Substitutions in an antibody Fv modelled against a RelE/ParE family toxin

Target, a type II toxin-antitoxin system RelE/ParE family toxin from a Gammaproteobacteria bacterium: MSVEWEPSATAELVEHVVDYAERYDPVVAYRIYDDVRERAEILDDQPRLGRPGRVRGTREFVVTGTPFILVYQVESSTVRMLRVLHGHQQWPSD

Starting Fv: VH: QVQLVESGGGVVQPGRSLRLSCAASGFTFSYYEMHWVRQTPDRGLEWVAIIWGGGGDKFYADSVKGRFTISRDNYKNTLYLQMNSLRAEDTAVYFCAREEPDYGFNFLIGYWGQGTLVTVSS VL: DIQMTQSPSTLSASVGDRVTITCRASQSILKYLAWYQQKPGKAPKLLIYKAKNLHTGVPSRFSGSGSGTEFTLTISGLQPDDFVTYYCLQDIVLYTFGQGTKVEIK

Modelled complex:
């Protein structure tokens, strides 16, 4: 399978990383961005590692070492990243 | 230098509660993810929980989810673990730990305190 | 959940020996495996991260290898301080430690 990121998911990841960079260290923030995307590649081979999501038809994968949760869906040949949430972010109601 | 000092351990009966504290010094506490990890002689090390630097985002091992709450006070530079509905299986030395400080991208449990013993028994 | 199994549970060896400790994951964890050393009465100390990278200050006699489900820690030329306990840790799906391997002097 391939892992593909919706523009909205990429934008949310960037937003979270920018918030981190503003408070801490920009170099660390860029490395977090790359590492989150690299870690998500495990879903290529193991798309069911995430738990059933809050929204029917989605799954949620906790990115270890971060407060980030990847919301994705499994298609026939693609794992599609839909959202990047914080662990306490209310969704879908926000 | 970096110090992490756990306290609040003790002997408690099953079903009771206990609150652990970890006093942090020697670094900017709010910048770092913090962990609790526990250890027993027969089961070894078990990761328990993580909290993000801002204090809102938290994740737990399945074995403690719903019973334990990790929290932090960034003004007091203190990490907490509220342990409710304690079971005999929760008997362990509890360590607080900081994410590896070098580059952040390692997502590793790097600096550890010396631990505090919690014994849950009748 | 990902289960981590170390082997052997206990290993007897002599100073100067080359030893290998194995860690197996119940499913692929890619390269996201760390090795820790723990001396009695002390907190664990990071040795290796991302399967093969030595943490700062770790002696070169320690090396790691593997990917997917099978990983090894190798100690070439055991020293007296190396007769302690070693843990692997997967860090791709939260955190799971192996049960530990105690290295004892023969």
């Amino acid at each position: 399978m391939s892992v593909e990121w919706e523009p909205s998911a990429t934008a949310e990841l960037v937003e979270h990383v920018v918030d981190y960079a503003e408070r801490y260290d920009p170099v660390v923030a860029y490395r977090i961005y790359d590492d989150v995307r690299e870690r998500a590649e495990i879903l290529d081979d193991q798309p069911r590692l995430g738990r059933p999501g809050r929204v029917r038809g989605t799954r949620e994968f906790v990115v270890t070492g971060t407060p980030f949760i990847l919301v994705y869906q499994v298609e026939s040949s693609t794992v599609r990243m839909l959202r990047v949430l914080h662990g306490h972010q209310q969704w879908p109601s926000d | 230098q970096v110090q992490l000092v756990e306290s609040g351990g003790g002997v408690v009966q099953p079903g009771r509660s206990l609150r652990l504290s970890c006093a942090a010094s020697g670094f900017t506490f709010s910048y770092y993810e913090m962990h609790w990890v526990r250890q027993t002689p027969d089961r070894g090390l078990e990761w328990v929980a993580i909290i993000w630097g801002g204090g809102g985002d938290k994740f737990y091992a399945d074995s403690v989810k719903g019973r334990f709450t990790i929290s932090r006070d960034n003004y007091k530079n203190t990490l907490y673990l509220q342990m409710n509905s304690l079971r005999a299986e929760d008997t362990a030395v509890y360590f607080c730990a900081r994410e590896e400080p070098d580059y952040g991208f390692n997502f590793l449990i790097g600096y550890w305190g010396q631990g505090t013993l919690v014994t849950v028994s009748s | 959940d990902i289960q981590m199994t170390q082997s052997p549970s206990t290993l007897s060896a002599s100073v100067g020996d080359r030893v290998t400790i194995t860690c197996r994951a119940s499913q692929s964890i890619l390269k996201y495996l760390a090795w820790y050393q723990q001396k009695p009465g002390k907190a664990p100390k990071l040795l290796i991260y991302k399967a093969k990278n030595l943490h700062t200050g770790v002696p070169s006699r320690f090396s790691g290898s593997g990917s997917g489900t099978e990983f090894t820690l190798t100690i070439s030329g055991l020293q007296p301080d190396d007769f302690v306990t070693y843990y692997c840790l997967q860090d791709i799906v939260l955190y799971t430690f192996g049960q530990g391997t105690k290295v004892e002097i023969k």

The site spans a helical face carrying Asp35, Glu38, Arg39 and Ile42, a strand and loop from Phe61 to Pro67, and a loop bearing Gly87 and His88. Binder residues are marked HC (heavy chain) or LC (light chain) and numbered sequentially along each chain; unmarked residues belong to the target. All structures and binding effects are computed predictions, not experimental findings. Each variant is made from and compared with the current lead, initially the starting Fv.

The first variant changes LC Tyr95 to Met. This CDR-L3 tyrosine rests on Thr64 and hydrogen-bonds to the Gly65 backbone. Predicted affinity goes down, and the substitution is dropped. No reliable pose emerges, but methionine lacks both the ring and the hydroxyl, either of which may matter.

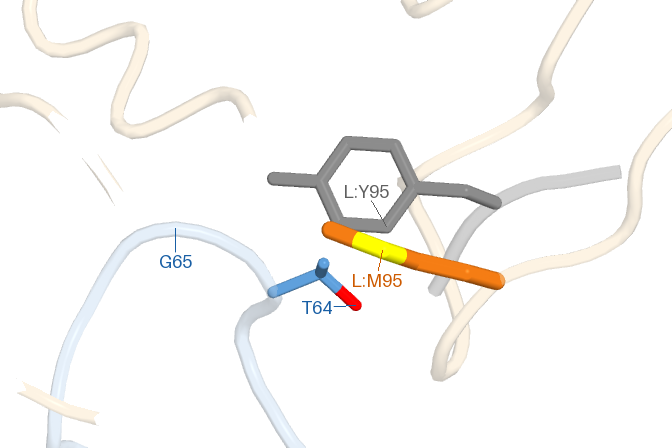
LC Tyr95 to Met beside Thr64 and Gly65, with the old side chain gray, the new one orange and target residues blue. Throughout, dashed lines are the polar contacts of just the one model drawn; a bond that most other predictions lack is treated as absent in the text.

The next variant combines HC Tyr31 to Phe, HC Glu33 to Asp, HC Phe107 to Tyr and LC Ser28 to Asp. The first two positions only graze the target, HC Phe107 packs against Ile32, Gly65 and Thr66, and the LC Ser28 backbone bonds to Gln46. Modelled binding is weaker, and the set is discarded. The pose is uncertain, and no single change can be blamed.

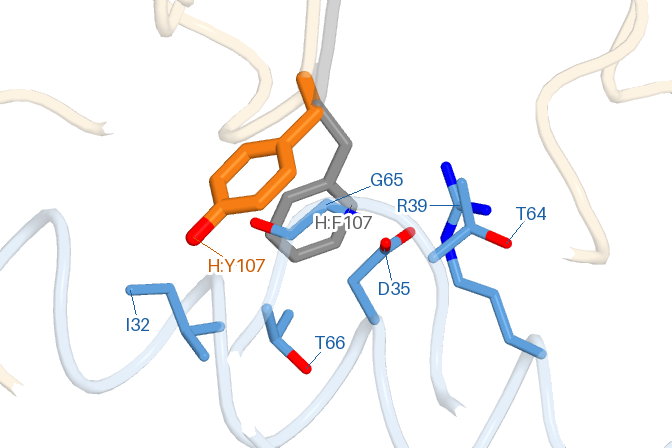
HC Phe107 to Tyr, overlaid on the earlier pose near Ile32, Gly65 and Thr66.

HC Lys58 to Asn is paired with LC Tyr95 to Thr. The lysine has no lasting target contact, while the tyrosine meets Thr64 and Gly65. The pair is predicted to leave the binder holding the target less tightly, so neither is kept. The complex is not confidently placed. Loss of the tyrosine is the likelier cause, given the methionine result.

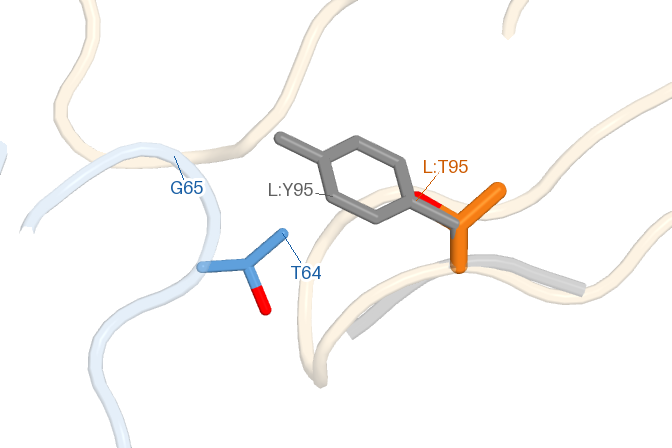
LC Tyr95 to Thr, overlaid on the earlier pose beside Thr64 and Gly65.

In CDR-H2, HC Asp57 to Thr replaces a hydrogen-bond partner of the Gly87 backbone. The predicted interaction is stronger, and this variant becomes the current lead. Threonine packs against Gly87 and bonds to the His88 backbone, although HC Phe107 loses Ile32 and LC Tyr32 stops packing on Glu38. A neutral side chain offering both a hydroxyl and a methyl may suit this loop better than a carboxylate.

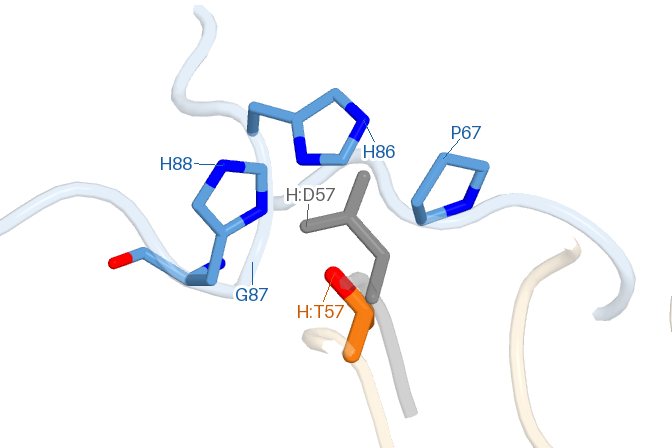
HC Asp57 to Thr near Gly87 and His88.

LC Ile92 to Leu alters a CDR-L3 residue that lies against Arg39 and Ile42 and bonds through its backbone to Thr64. With this substitution, the binder is expected to bind far worse, and isoleucine stays. No dependable pose is found. Because the two residues are isomers, the difficulty in this setting is presumably one of shape.

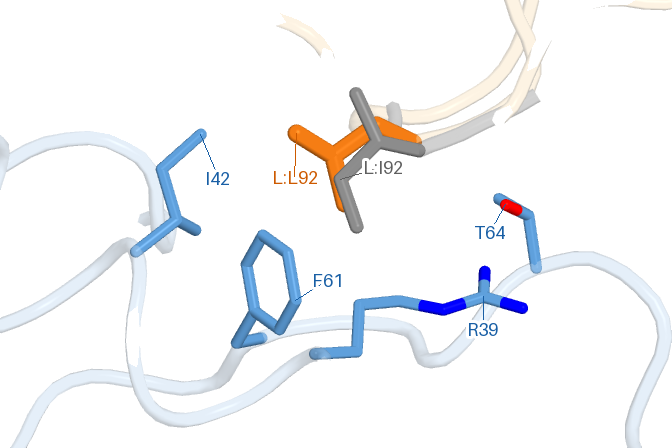
LC Ile92 to Leu among Arg39, Ile42, Phe61 and Thr64.

Another variant brings together HC Asn106 to Tyr, LC Tyr32 to Asn, LC Asp91 to Glu and LC Val93 to Asn. HC Asn106 has no stable contact, LC Tyr32 touches Glu38 and Arg39, the LC Asp91 backbone bonds to Arg39, and LC Val93 packs on Leu49. Predicted affinity rises, and all four enter the current lead.

The pose shifts. HC Tyr106 hydrogen-bonds to Asp35 and lies on Gly65 and Thr66. LC Asn93 bonds to the backbones of Leu49 and Val62 and packs on Phe61, LC Glu91 adds contact with Thr64, and LC Asn32 only brushes Arg39. HC Glu33, Trp52 and Gly53 gain contacts with His88, while the light chain loses hydrogen bonds to Gln46 and Thr64 and a salt bridge to Glu38. The new contacts plausibly outweigh the losses, but credit cannot be divided among the substitutions.

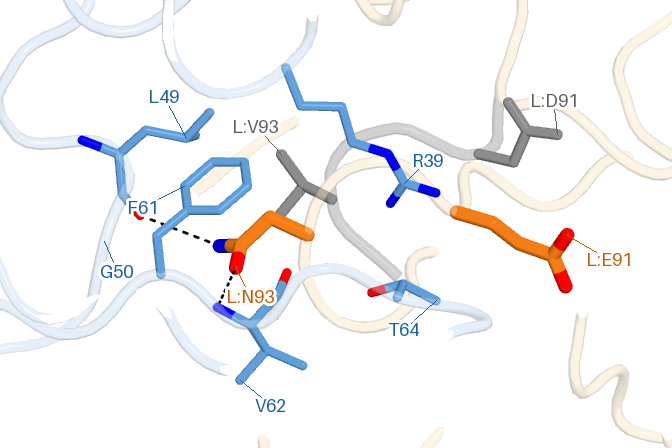
LC Val93 to Asn and LC Asp91 to Glu, with Arg39, Leu49, Val62 and Thr64.

HC Glu33 to Ala, HC Gly54 to Ile, HC Tyr106 to Pro and LC Leu30 to Gly are tried together. HC Glu33 bonds to His88, which HC Gly54 grazes; HC Tyr106 meets Asp35, Gly65 and Thr66; and LC Leu30 covers Glu38, Arg39 and Ile42. Computed binding is much weaker, and none is retained. No credible pose remains, perhaps because several contacts vanish at once while loop flexibility changes.

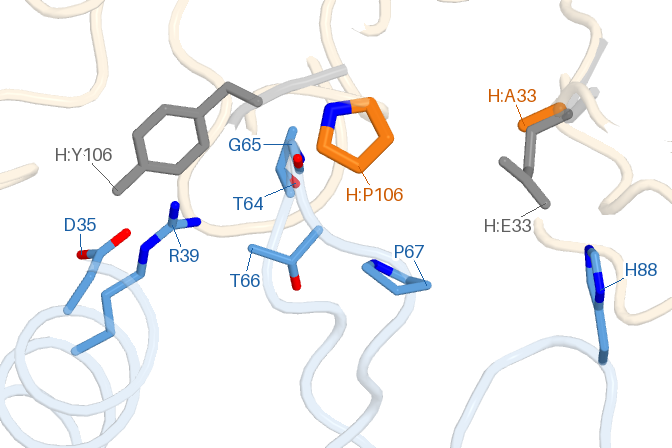
HC Tyr106 to Pro and HC Glu33 to Ala, overlaid on the earlier pose near Asp35, Gly65, Thr66 and His88.

HC Trp52 to Tyr changes the CDR-H2 ring lying against Val62, Ile69, Gly87 and His88. The variant is predicted to bind more tightly and becomes the current lead. Tyrosine exchanges Val62 for Pro67 and keeps the other contacts, while HC Thr57 gains packing on Arg54. The smaller ring may let the loop settle closer while still covering this patch.

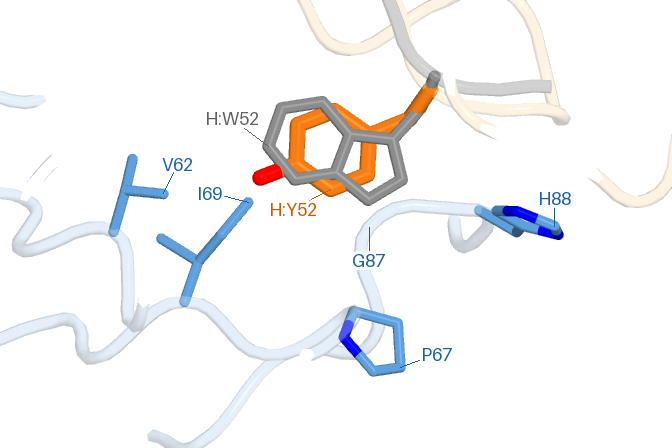
HC Trp52 to Tyr among Val62, Pro67, Ile69, Gly87 and His88.

LC Asn93 to Tyr replaces the amide that bonds to the Leu49 and Val62 backbones and sits against Phe61. The modelled interaction falls far below that of the current lead, and asparagine stays. The pose is unresolved, but a bulky ring is unlikely to reproduce the bonds of a compact amide.

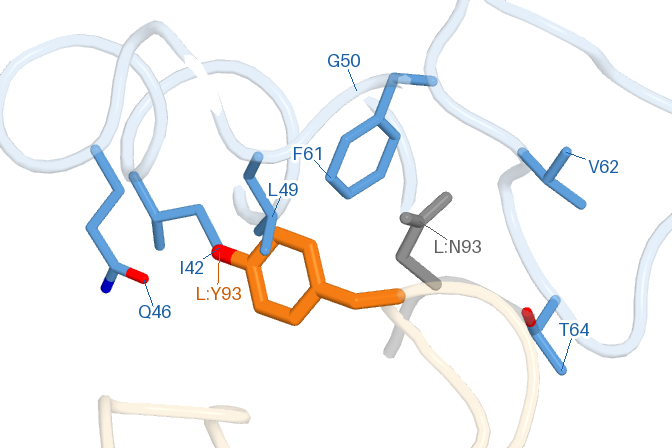
LC Asn93 to Tyr, overlaid on the earlier pose near Leu49, Phe61 and Val62.

LC Gln27 to Val is combined with LC Ile92 to Leu. The glutamine leans on Gln46, and the isoleucine contacts Arg39 and Ile42. With both changes, the binder is predicted to bind better, and both are carried forward. Each new residue keeps its predecessor's partners; HC Phe105 gains a backbone bond to Tyr20, and HC Phe107 loses Thr66 and Pro67. These contacts do not clearly explain the gain. The leucine that fared badly earlier is now accommodated, possibly because of the shifted pose or the accompanying valine.

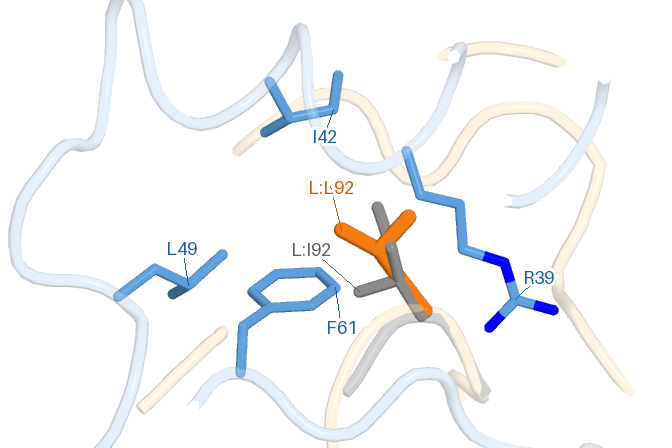
LC Ile92 to Leu beside Arg39, Ile42, Leu49 and Phe61.

LC Asn93 to Arg again exchanges the residue bonded to the Leu49 and Val62 backbones. Predicted affinity drops sharply, and the variant is set aside without a trustworthy pose. As with tyrosine, the side chain is probably too large for a spot that takes valine or asparagine, and its charge may also be unwelcome near Arg51.

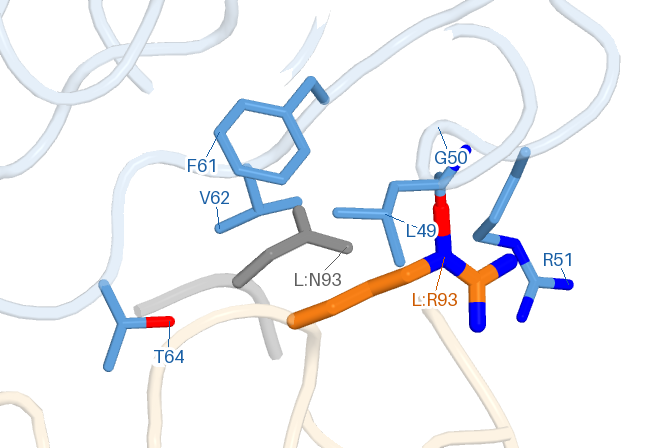
LC Asn93 to Arg near Leu49, Arg51, Phe61 and Val62.

In CDR-L1, LC Leu30 to Pro changes the residue spanning Glu38, Arg39 and Ile42. Binding is computed to be much weaker, so leucine remains. Proline still touches Glu38 and Ile42 but misses Arg39. Its short ring probably covers less of the helix and may constrain the loop.

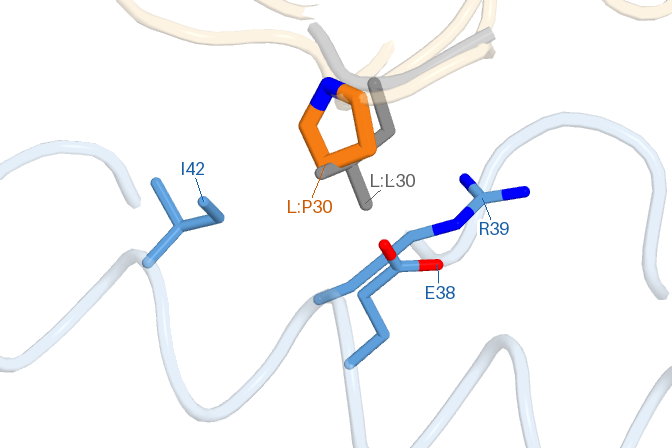
LC Leu30 to Pro against Glu38, Arg39 and Ile42.

The following variant carries HC Tyr31 to Arg, LC Asn32 to Ser, LC Lys50 to Leu and LC Leu94 to Pro. The first two positions lightly touch His88 and Arg39, respectively. LC Lys50 forms a salt bridge with Asp35 but lies near Arg39, and LC Leu94 packs on Arg51 and Val62 with a backbone bond to Thr64. The binder is expected to hold far less tightly, and the set is dropped. No firm pose is obtained. Losing the salt bridge and the backbone NH, which proline lacks, could both contribute.

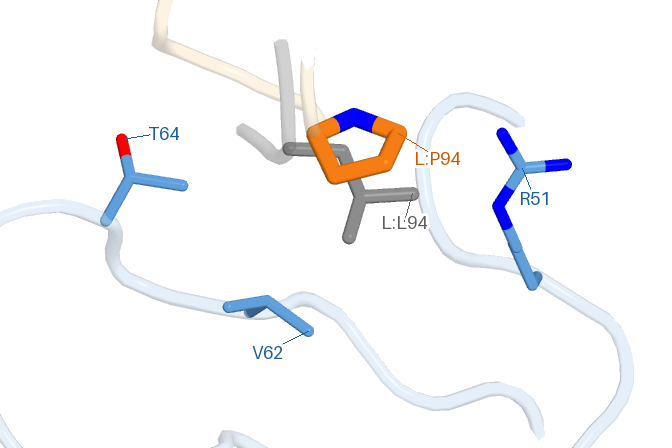
LC Leu94 to Pro near Arg51, Val62 and Thr64.

HC Tyr52 to His accompanies HC Phe105 to Ile. The tyrosine contacts Ile69, Gly87 and His88; the CDR-H3 phenylalanine packs on Tyr24 and Val28 and bonds through its backbone to Tyr20. The predicted interaction is far weaker, and neither is adopted. Histidine reaches only Pro67 and Gly87, and isoleucine just skims Val28. HC Glu33 loses His88, and HC Thr57 trades Arg54 for packing on Gly87. Reduced coverage at either position could be responsible.

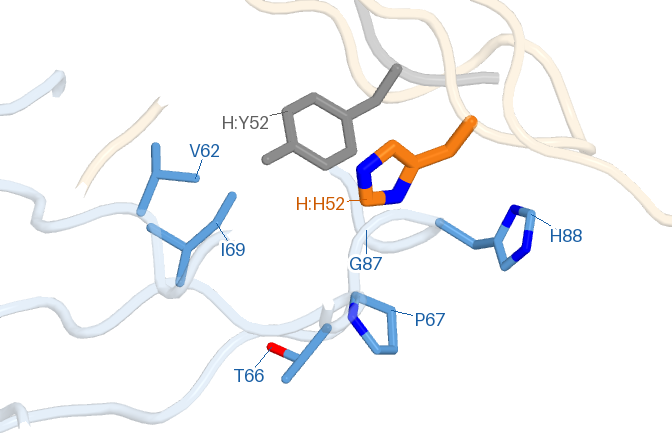
HC Tyr52 to His near Pro67, Ile69, Gly87 and His88.

HC Tyr52 to Ser, made alone, removes the ring from Ile69, Gly87 and His88. The binder is expected to bind much worse, and tyrosine is kept. Serine scarcely reaches Gly87, and again HC Glu33 loses His88 and HC Thr57 loses Arg54. This suggests that the ring also supports its neighbours' contacts.

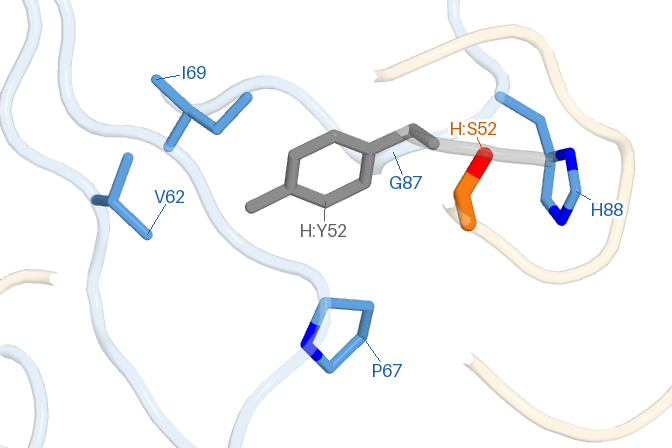
HC Tyr52 to Ser near Ile69, Gly87 and His88.

In CDR-H3, HC Tyr106 to Leu replaces the residue that bonds to Asp35 and lies on Gly65 and Thr66. Predicted affinity stays about the same, and the current lead is unchanged. Leucine makes only slight contact with Gly65, so the tyrosine's contacts apparently add little in this setting.

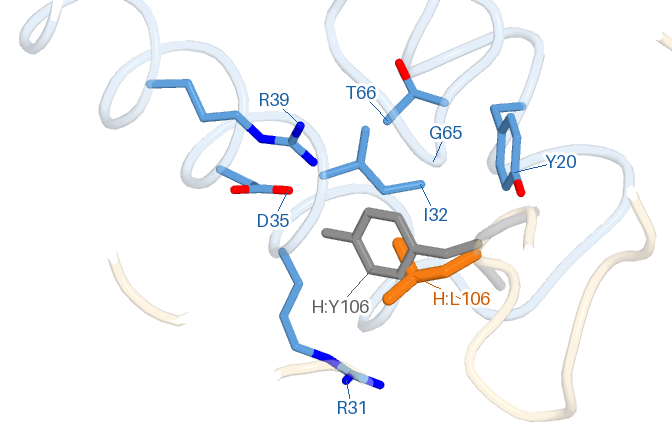
HC Tyr106 to Leu near Asp35, Gly65 and Thr66.

HC Phe105 to Arg exchanges the ring on Tyr24 and Val28 for a charged side chain. Modelled binding is essentially unchanged, and phenylalanine stays. Arginine preserves the backbone bond to Tyr20 but loses the packing and approaches the like-charged Arg31. The ring appears dispensable, which points toward histidine at HC 52 as the larger problem in the earlier pair.

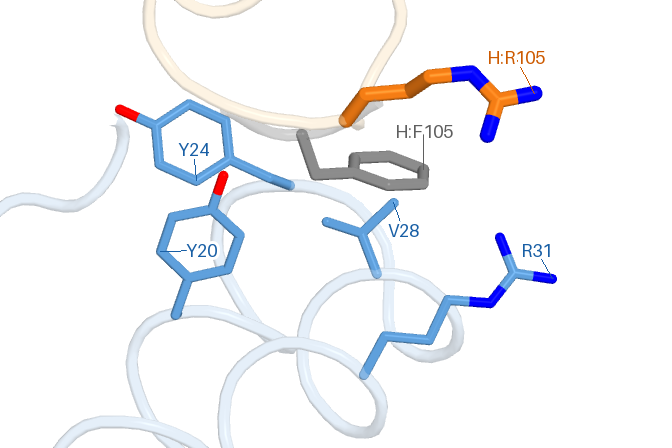
HC Phe105 to Arg among Tyr20, Tyr24, Val28 and Arg31.

HC Tyr52 to Arg is paired with LC Tyr95 to Met. The heavy-chain tyrosine covers Ile69, Gly87 and His88, and the light-chain one rests on Thr64. The variant is predicted to bind far less tightly and is not kept. Methionine retains Thr64, and arginine retains Ile69 and Gly87 but misses His88. HC Glu33 also loses His88, HC Phe105 loses Tyr20 and HC Tyr106 loses Gly65. Both positions have been sensitive before, so either substitution may contribute.

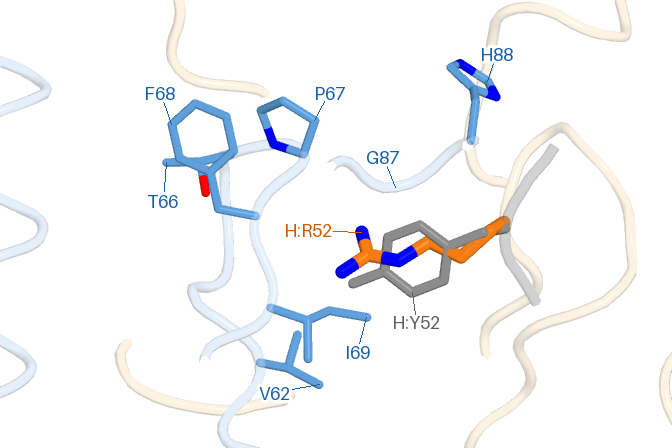
HC Tyr52 to Arg near Ile69, Gly87 and His88.

The best design overall carries HC Trp52 to Tyr, Asp57 to Thr and Asn106 to Tyr, with LC Gln27 to Val, Tyr32 to Asn, Asp91 to Glu, Ile92 to Leu and Val93 to Asn. Its interface is confidently modelled, and its predicted binding is far better than that of the starting Fv.

Final Fv: VH: QVQLVESGGGVVQPGRSLRLSCAASGFTFSYYEMHWVRQTPDRGLEWVAIIYGGGGTKFYADSVKGRFTISRDNYKNTLYLQMNSLRAEDTAVYFCAREEPDYGFYFLIGYWGQGTLVTVSS VL: DIQMTQSPSTLSASVGDRVTITCRASVSILKNLAWYQQKPGKAPKLLIYKAKNLHTGVPSRFSGSGSGTEFTLTISGLQPDDFVTYYCLQELNLYTFGQGTKVEIK

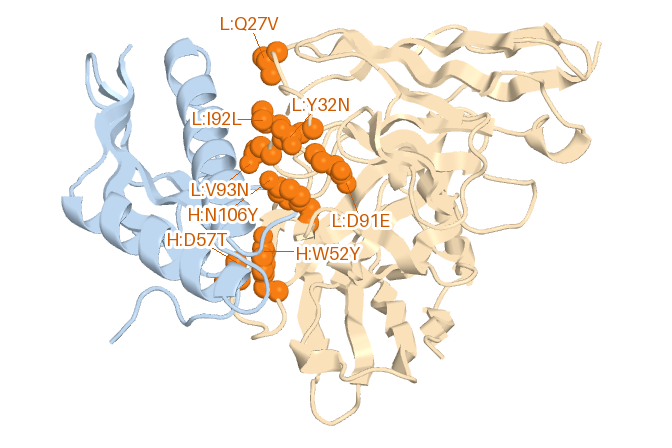
The final complex, with the target pale blue, the binder pale orange and side chains that differ from the start as orange spheres.

Against this target, the predictions favor an interface carried by CDR-H2 and CDR-L3, with support from CDR-L1. Around Ile69, Gly87 and His88, they favor a sizeable aromatic at HC 52, tyrosine over tryptophan, with threonine at HC 57 and HC Glu33 bonded to His88. They favor a compact amide at LC 93 for the Leu49 and Val62 backbones, and keeping LC Leu94 and Tyr95 beside Thr64. On the helix, they favor aliphatic side chains at LC 30 and 92 against Arg39 and Ile42, with the choice of isoleucine or leucine at LC 92 depending on context. HC 105 and 106 are more permissive, accepting arginine and leucine, respectively. The changes to avoid, by these predictions, are loss of the large ring at HC 52, bulky residues at LC 93, proline at LC 30 and replacement of LC Tyr95.